Researcher: The target is a bacterial SatD family protein, possibly a single domain of it: MRKYSALIIDLKKSRDYKQTDRINLQNYIKNIISALNKIFGNVLELNVVFSAGDEVQGLFSSPQAAYLYLRLFNMLIRPVEIRAGIGIGEWSVRIDSGISTEQDGPAYHNARYAIDNVEDSLGYSTLLFSDSPNDIYINSAINTAAILVKNQSKYQNELFLLSELMYPIDIGGALQLDRFVELNSLIAQKNQIGYYTMWRSSRSISKCPLSVHLDLNLACSPIDALADEKQFYVSSGRVKGLPAKLAKLLGTSRQNMDKSIKAGNIYQARNSAVVALKLMNQYNLEDR

The starting design is an 83-residue minibinder: DTEEVREKRRAQMRVLEEKIRQLAKNLSDDQPIFILGFIAVLYIQLEAALNQSDGDDDFDLEDFFKKNFGISIDEFFDAFFNS

Backbone model:
Amino acid sequence: MRKYSALIIDLKKSRDYKQTDRINLQNYIKNIISALNKIFGNVLELNVVFSAGDEVQGLFSSPQAAYLYLRLFNMLIRPVEIRAGIGIGEWSVRIDSGISTEQDGPAYHNARYAIDNVEDSLGYSTLLFSDSPNDIYINSAINTAAILVKNQSKYQNELFLLSELMYPIDIGGALQLDRFVELNSLIAQKNQIGYYTMWRSSRSISKCPLSVHLDLNLACSPIDALADEKQFYVSSGRVKGLPAKLAKLLGTSRQNMDKSIKAGNIYQARNSAVVALKLMNQYNLEDR
Amino acid sequence: DTEEVREKRRAQMRVLEEKIRQLAKNLSDDQPIFILGFIAVLYIQLEAALNQSDGDDDFDLEDFFKKNFGISIDEFFDAFFNS
């Protein structure tokens, strides 16, 4: 009777990469899921693992957990484009291996259906699928955030990630945020991977480096997306003091940071993610 | 887009944000949360479009809005305030 959430992520156009880039990307993905599996340890029923080729799969206690994992994965893997499916349903076939790819049931069927039916013509990269006619509203919020992130420059993507590291969006304290320090080495690795220089929207990217020393000794101040249902409004992902903290970290003025945050639609992308989480919270996972 | 038009749009957005806040505060069985979520997403999309208008001299906010929402910005606000 309890419902779970399966997540499937695959890479778009992976066959277009040179072999050395593909090897480096696969190693980087391995390191991403290793770090995220630790951060999400309390909400993973079964760890995210490679399922086939460049596809990864895992099982989560809730769709909110699956979405937050996907969200962070996407931030870390940019500019590589992905597709994703989130399936909500029962976990009816449970193999005692603890390995997600050996399991089966409605959650996994719905995740496979979701990723196979992503509406690319709408600009969508993700589909969440359940038996609810309300999925369309959740998917609108998920994909609004994803489209805004897709349109960000390299600099804006990195500001967005820094904003998340300082003010992570969480669900009732579920994430092991003391493990966020593991993301520092991933960001350093990302800058060294050749595919990152393929950032096409920024042909002058080699001349506009984000000069970020990622010192995550800064305290994380999480935002609980589920804490206050009466604050279901569009500013929930906005954090007072964020521009000042980013300006201090990057050695620039608060005014420059305000402009950069606005240009990257960082608050809008964060707000849309919070809307998605609040809508997912309306689903009853314990019902029959 | 003139600065006067941009100020009008920002003022309209502040009114819309306050209406969303009031709806969320008084949520009931007759106002399904998924419809409120839809309105919040539309607000976020419009806010993002306004941000592009401020930062890109070649960006045509009216054209972008009409292509993405199928009506003019004024028609959208008139429909919202008259519903």

Where do they meet?

Modeller: The structures and binding effects here are all computed, so they are plausible estimates rather than measurements. Binder helix 2 lies across a mostly helical site. At one end, binder F34 nestles among target N134, Y137, I138, L279, Q282 and Y283, while I33 and L36 rest on target F232. Midway, binder V41 and I44 face target A141 and S272. At the other end, binder N51 hydrogen-bonds to target N265 and Q268. Throughout, residues numbered above 100 are the target's, and the rest are the binder's.

Researcher: What happens to binding in the first trial, Y43->V with I44->L?

Modeller: It is predicted to stay put, so the start remains the working design. L44 touches Q268, N271 and S272 just as isoleucine does, as suits a side chain of similar size and greasiness. V43 and E47 pick up contacts with Y233, while Q45 loses its packing against T144.

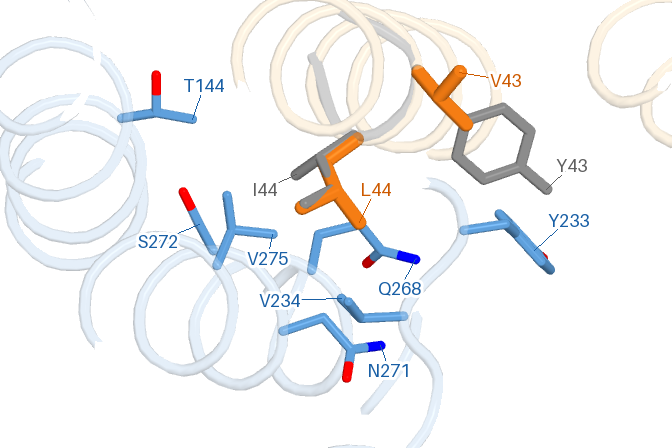
Binder I44->L and Y43->V near target Y233, Q268, N271 and S272, with old side chains gray, new ones orange and target residues blue. These views use one predicted model apiece and draw its polar contacts as dashes; some don't hold up in repeat predictions, and the text doesn't count them.

Researcher: Would ordering E17->Q, Q45->D and N51->L give me a better binder than I have now?

Modeller: No, a far worse one is predicted, with no reliable placement on the target. Leucine cannot make N51's side-chain hydrogen bonds to N265 and Q268, and aspartate puts a shorter, charged group where Q45 bonds to T144. Either could matter more than E17, which only grazes Y233.

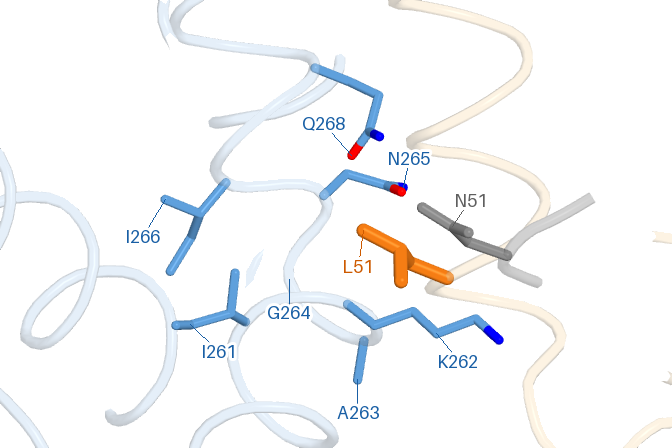
Binder N51->L, overlaid on the earlier pose, near target K262, N265 and Q268.

Researcher: Tell me if I20->T, I44->R and A48->K compromise binding.

Modeller: Yes, predicted binding is severely compromised, and again no dependable pose emerges. I20 is peripheral, but I44 fits against Q268, N271 and S272, and A48 against L148 and N265. Long, positively charged side chains probably crowd those spaces and are costly to bury.

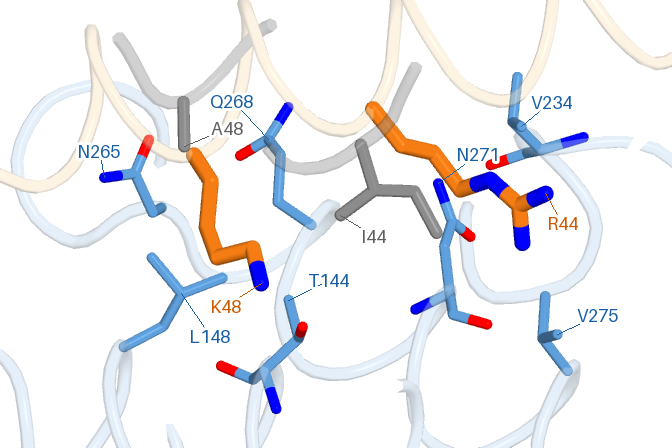
Binder I44->R and A48->K, overlaid on the earlier pose, near target L148, N265, Q268 and N271.

Researcher: Is the variant with I35->A and Q45->L a stronger binder?

Modeller: No, it is expected to bind about as well, so it is not adopted. Alanine gives up I35's contact with Y137, and L45 stays against T144 without glutamine's hydrogen bond. The binder shifts, bringing N68 and F69 onto I147 and letting N68 bond to N151, which may offset the losses.

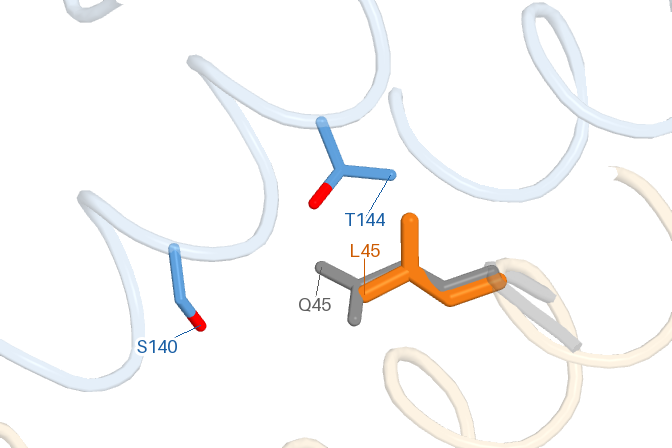
Binder Q45->L beside target S140 and T144.

Researcher: Would A24->Q, Q45->L and A79->K help or hurt the interaction?

Modeller: Help, by prediction, and this becomes the working design. L45 again rests on T144, whose methyl group suits a nonpolar neighbour. K79 newly reaches L122, while position 24 still has no steady partner. F38 gains S140, and N68 gains I147 and N151. Since Q45->L also appears in the previous, neutral trial, it cannot simply take the credit.

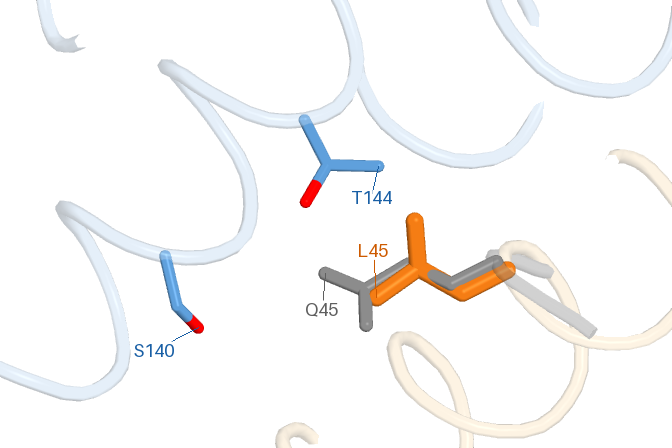
Binder Q45->L with target S140 and T144.

Researcher: D56->S, D57->F and F69->Q: keep or toss, binding-wise?

Modeller: Keep; modelled binding improves, and all three join the working design. D57 has no stable contact, whereas F57 lays its ring on I147 and L148. Meanwhile, Q69 gives up F69's packing on Y124 and I147, and S56 just brushes N151. Covering that hydrophobic patch from the loop plausibly outweighs losses such as D54's salt bridge to K262, though no substitution is tested alone.

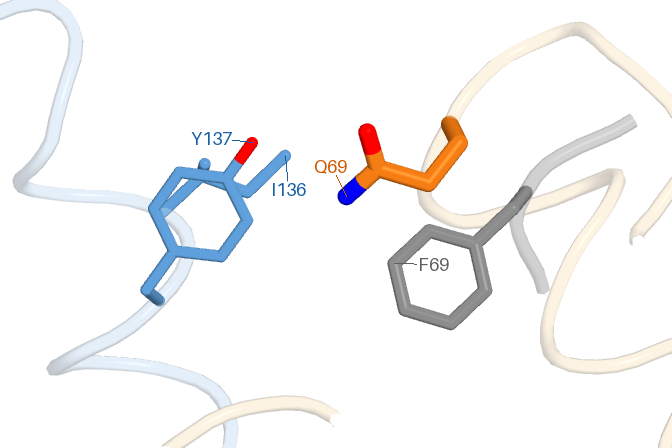
Binder F69->Q near target I136 and Y137, with the old binder overlaid on the new pose.

Researcher: What happens to binding with Q24->I and Y43->Q?

Modeller: It is predicted to fall sharply. In the working design, Q24 now hydrogen-bonds to the backbone of K230, and Y43 leans on Y233. Both contacts vanish. I24 reaches Y233 instead, but that apparently cannot replace a polar link and an aromatic contact with this target loop.

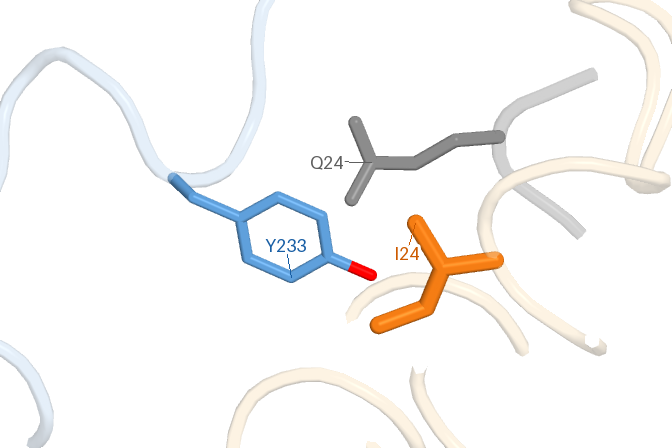
Binder Q24->I near target Y233, with the old binder overlaid on the new pose.

Researcher: Would ordering L36->V, A48->D and N51->Q get me a better binder?

Modeller: No, the computed result is far worse. V36 retains F232. D48 trades alanine's packing on L148 for a hydrogen bond to N265, while the longer Q51 keeps its bond to Q268 but loses N265. Q52 also loses its bond to the A263 backbone. A charge beside L148 and a disturbed polar network are both plausible causes.

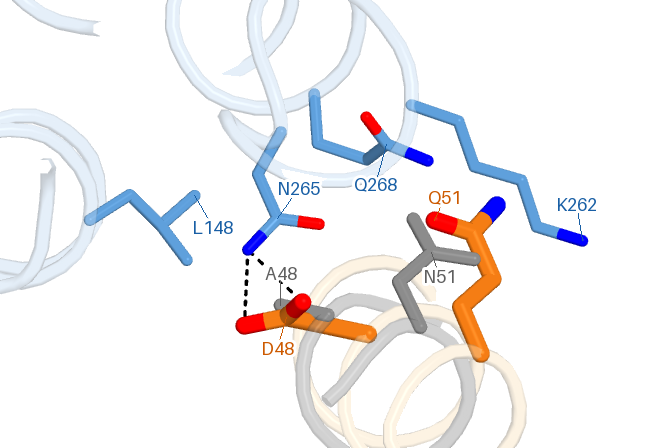
Binder N51->Q and A48->D among target L148, K262, N265 and Q268.

Researcher: Tell me if V41->S with Q52->N compromises binding.

Modeller: It doesn't; predicted binding strengthens, and both enter the working design. Valine sits against S140, A141 and T144, whereas serine keeps A141 and hydrogen-bonds to S140. N52 preserves the bond to the A263 backbone and adds one to N265, and I44 now reaches T144. Both smaller side chains seem to match polar partners well, though their contributions cannot be separated.

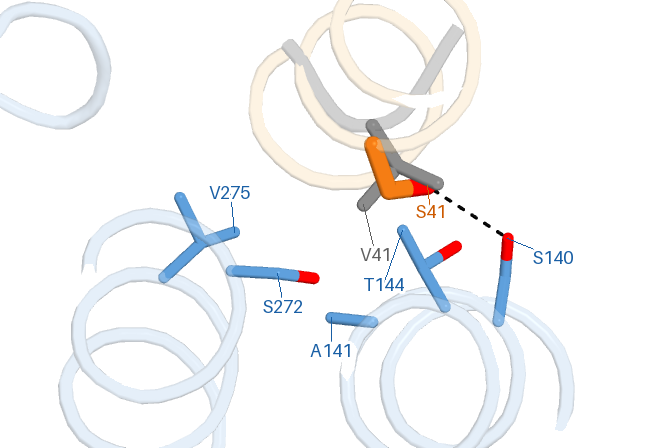
Binder V41->S beside target S140, A141 and T144.

Researcher: Is the variant with I44->N and D74->E stronger?

Modeller: No, it is modelled to bind about as well, and the working design stands. N44 loses much of isoleucine's packing but keeps Q268 and hydrogen-bonds to S272. E47 switches its bond from Y233 to Q268, and S41 loses its bond to S140. The gains may balance the losses. Position 74 stays off the interface.

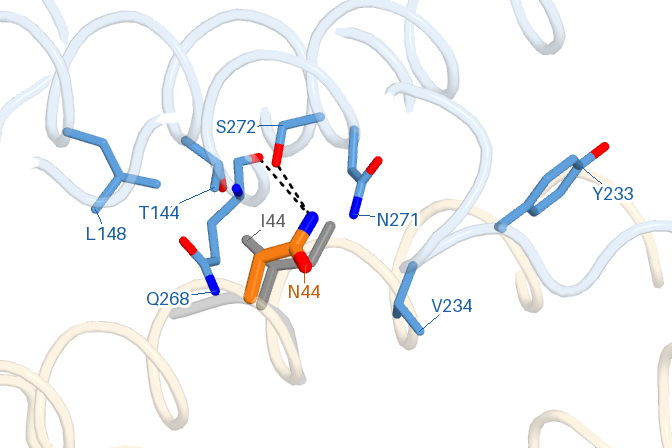
Binder I44->N among target T144, Y233, Q268 and S272.

Researcher: Would I44->N with D63->E help or hurt?

Modeller: Neither, really, in the prediction, so neither is carried forward. Position 63 has no steady target contact either way, and N44 again exchanges packing for a bond to S272. The repeat suggests that this partly polar pocket accepts a compact, neutral amide.

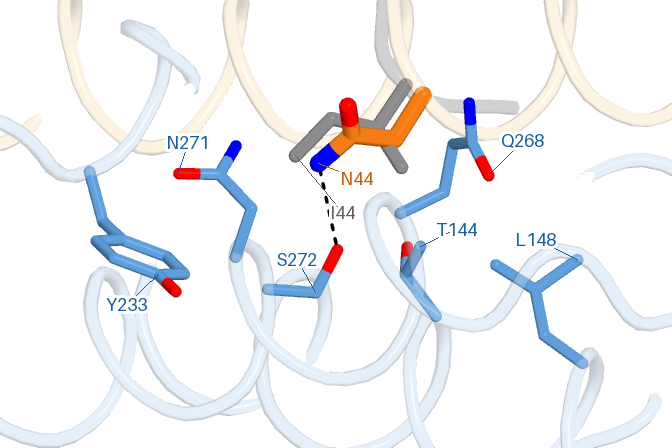
Binder I44->N near target Q268, N271 and S272.

Researcher: Q31->Y, I44->K and N68->M: keep or toss?

Modeller: Toss; predicted binding worsens greatly. The binder shifts, and K44 retains only Q268 and N271 of isoleucine's partners. M68 loses asparagine's hydrogen bond to Y124 and its packing on I136, while Y31 loses a faint contact with N134 and Y137. As with arginine, a long positive side chain at 44 is suspect, but other substitutions accompany both.

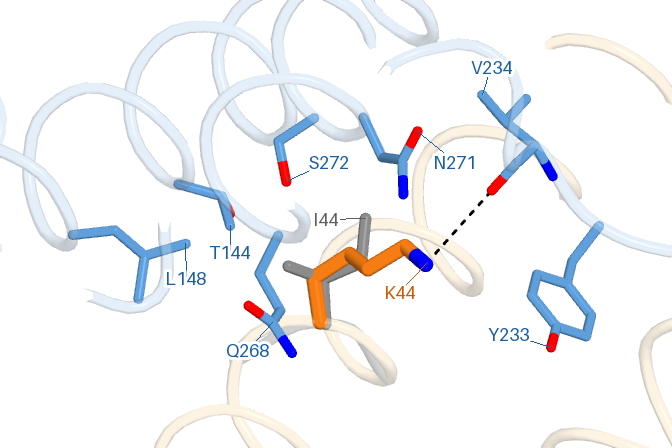
Binder I44->K among target T144, Y233, Q268 and N271.

Researcher: What happens to binding with E47->L, F57->Y and F76->Y?

Modeller: It is expected to drop steeply. L47 cannot make glutamate's hydrogen bond to Y233 and scarcely reaches Q268. Y57 loses phenylalanine's hold on I147, L148 and N151, perhaps because its added hydroxyl fits that largely nonpolar patch poorly. Position 76 loses only a marginal contact with Y137.

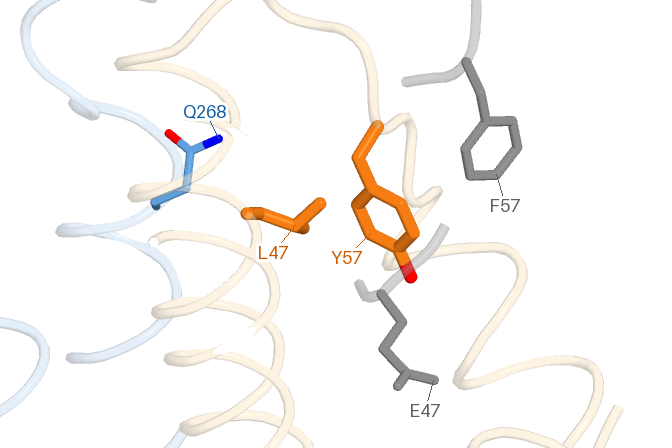
Binder F57->Y and E47->L with target Q268, the old binder overlaid on the new pose.

Researcher: Would ordering L42->P with Y43->R give me a better binder?

Modeller: No, a far worse one is expected, and its pose is too uncertain to read. L42 only skims S140, but proline lacks a backbone amide hydrogen and probably disrupts the main binding helix. Arginine also removes the ring that meets Y233.

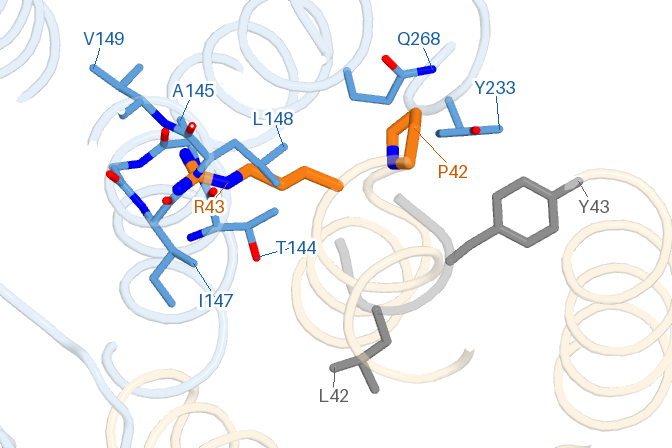
Binder Y43->R and L42->P, overlaid on the earlier pose, near target T144, Y233 and Q268.

Researcher: Which design is best overall?

Modeller: The one carrying A24->Q, V41->S, Q45->L, Q52->N, D56->S, D57->F, F69->Q and A79->K. It is predicted to bind far better than the start, with a confidently modelled interface: DTEEVREKRRAQMRVLEEKIRQLQKNLSDDQPIFILGFIASLYILLEAALNNSDGSFDFDLEDFFKKNQGISIDEFFDKFFNS

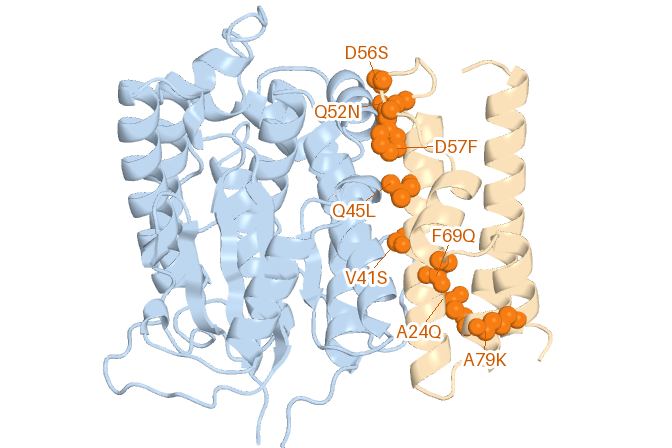
The final complex, with the target pale blue, the binder pale orange and side chains that differ from the start as orange spheres.

Researcher: What does this target want from a binder?

Modeller: The predictions favor an unbroken helix 2 with hydrophobic I33, F34, I35, L36 and F38 around target Y137 and F232, although I33, F34 and F38 are never varied. Further along, they favor an aromatic at 43 against Y233, a compact uncharged residue at 44, leucine at 45 on T144, a small residue at 48, and phenylalanine at 57 over I147 and L148.

They also favor hydrogen-bonding side chains of suitable length: S41 for S140, E47 for Y233, N51 and N52 around N265, and N68 for Y124. They disfavor variants that put charge at 44, 45 or 48, place proline in the helix, or strip away the contacts of 43, 47, 51 and 57. Because the substitutions come in groups, each single-position preference remains an inference.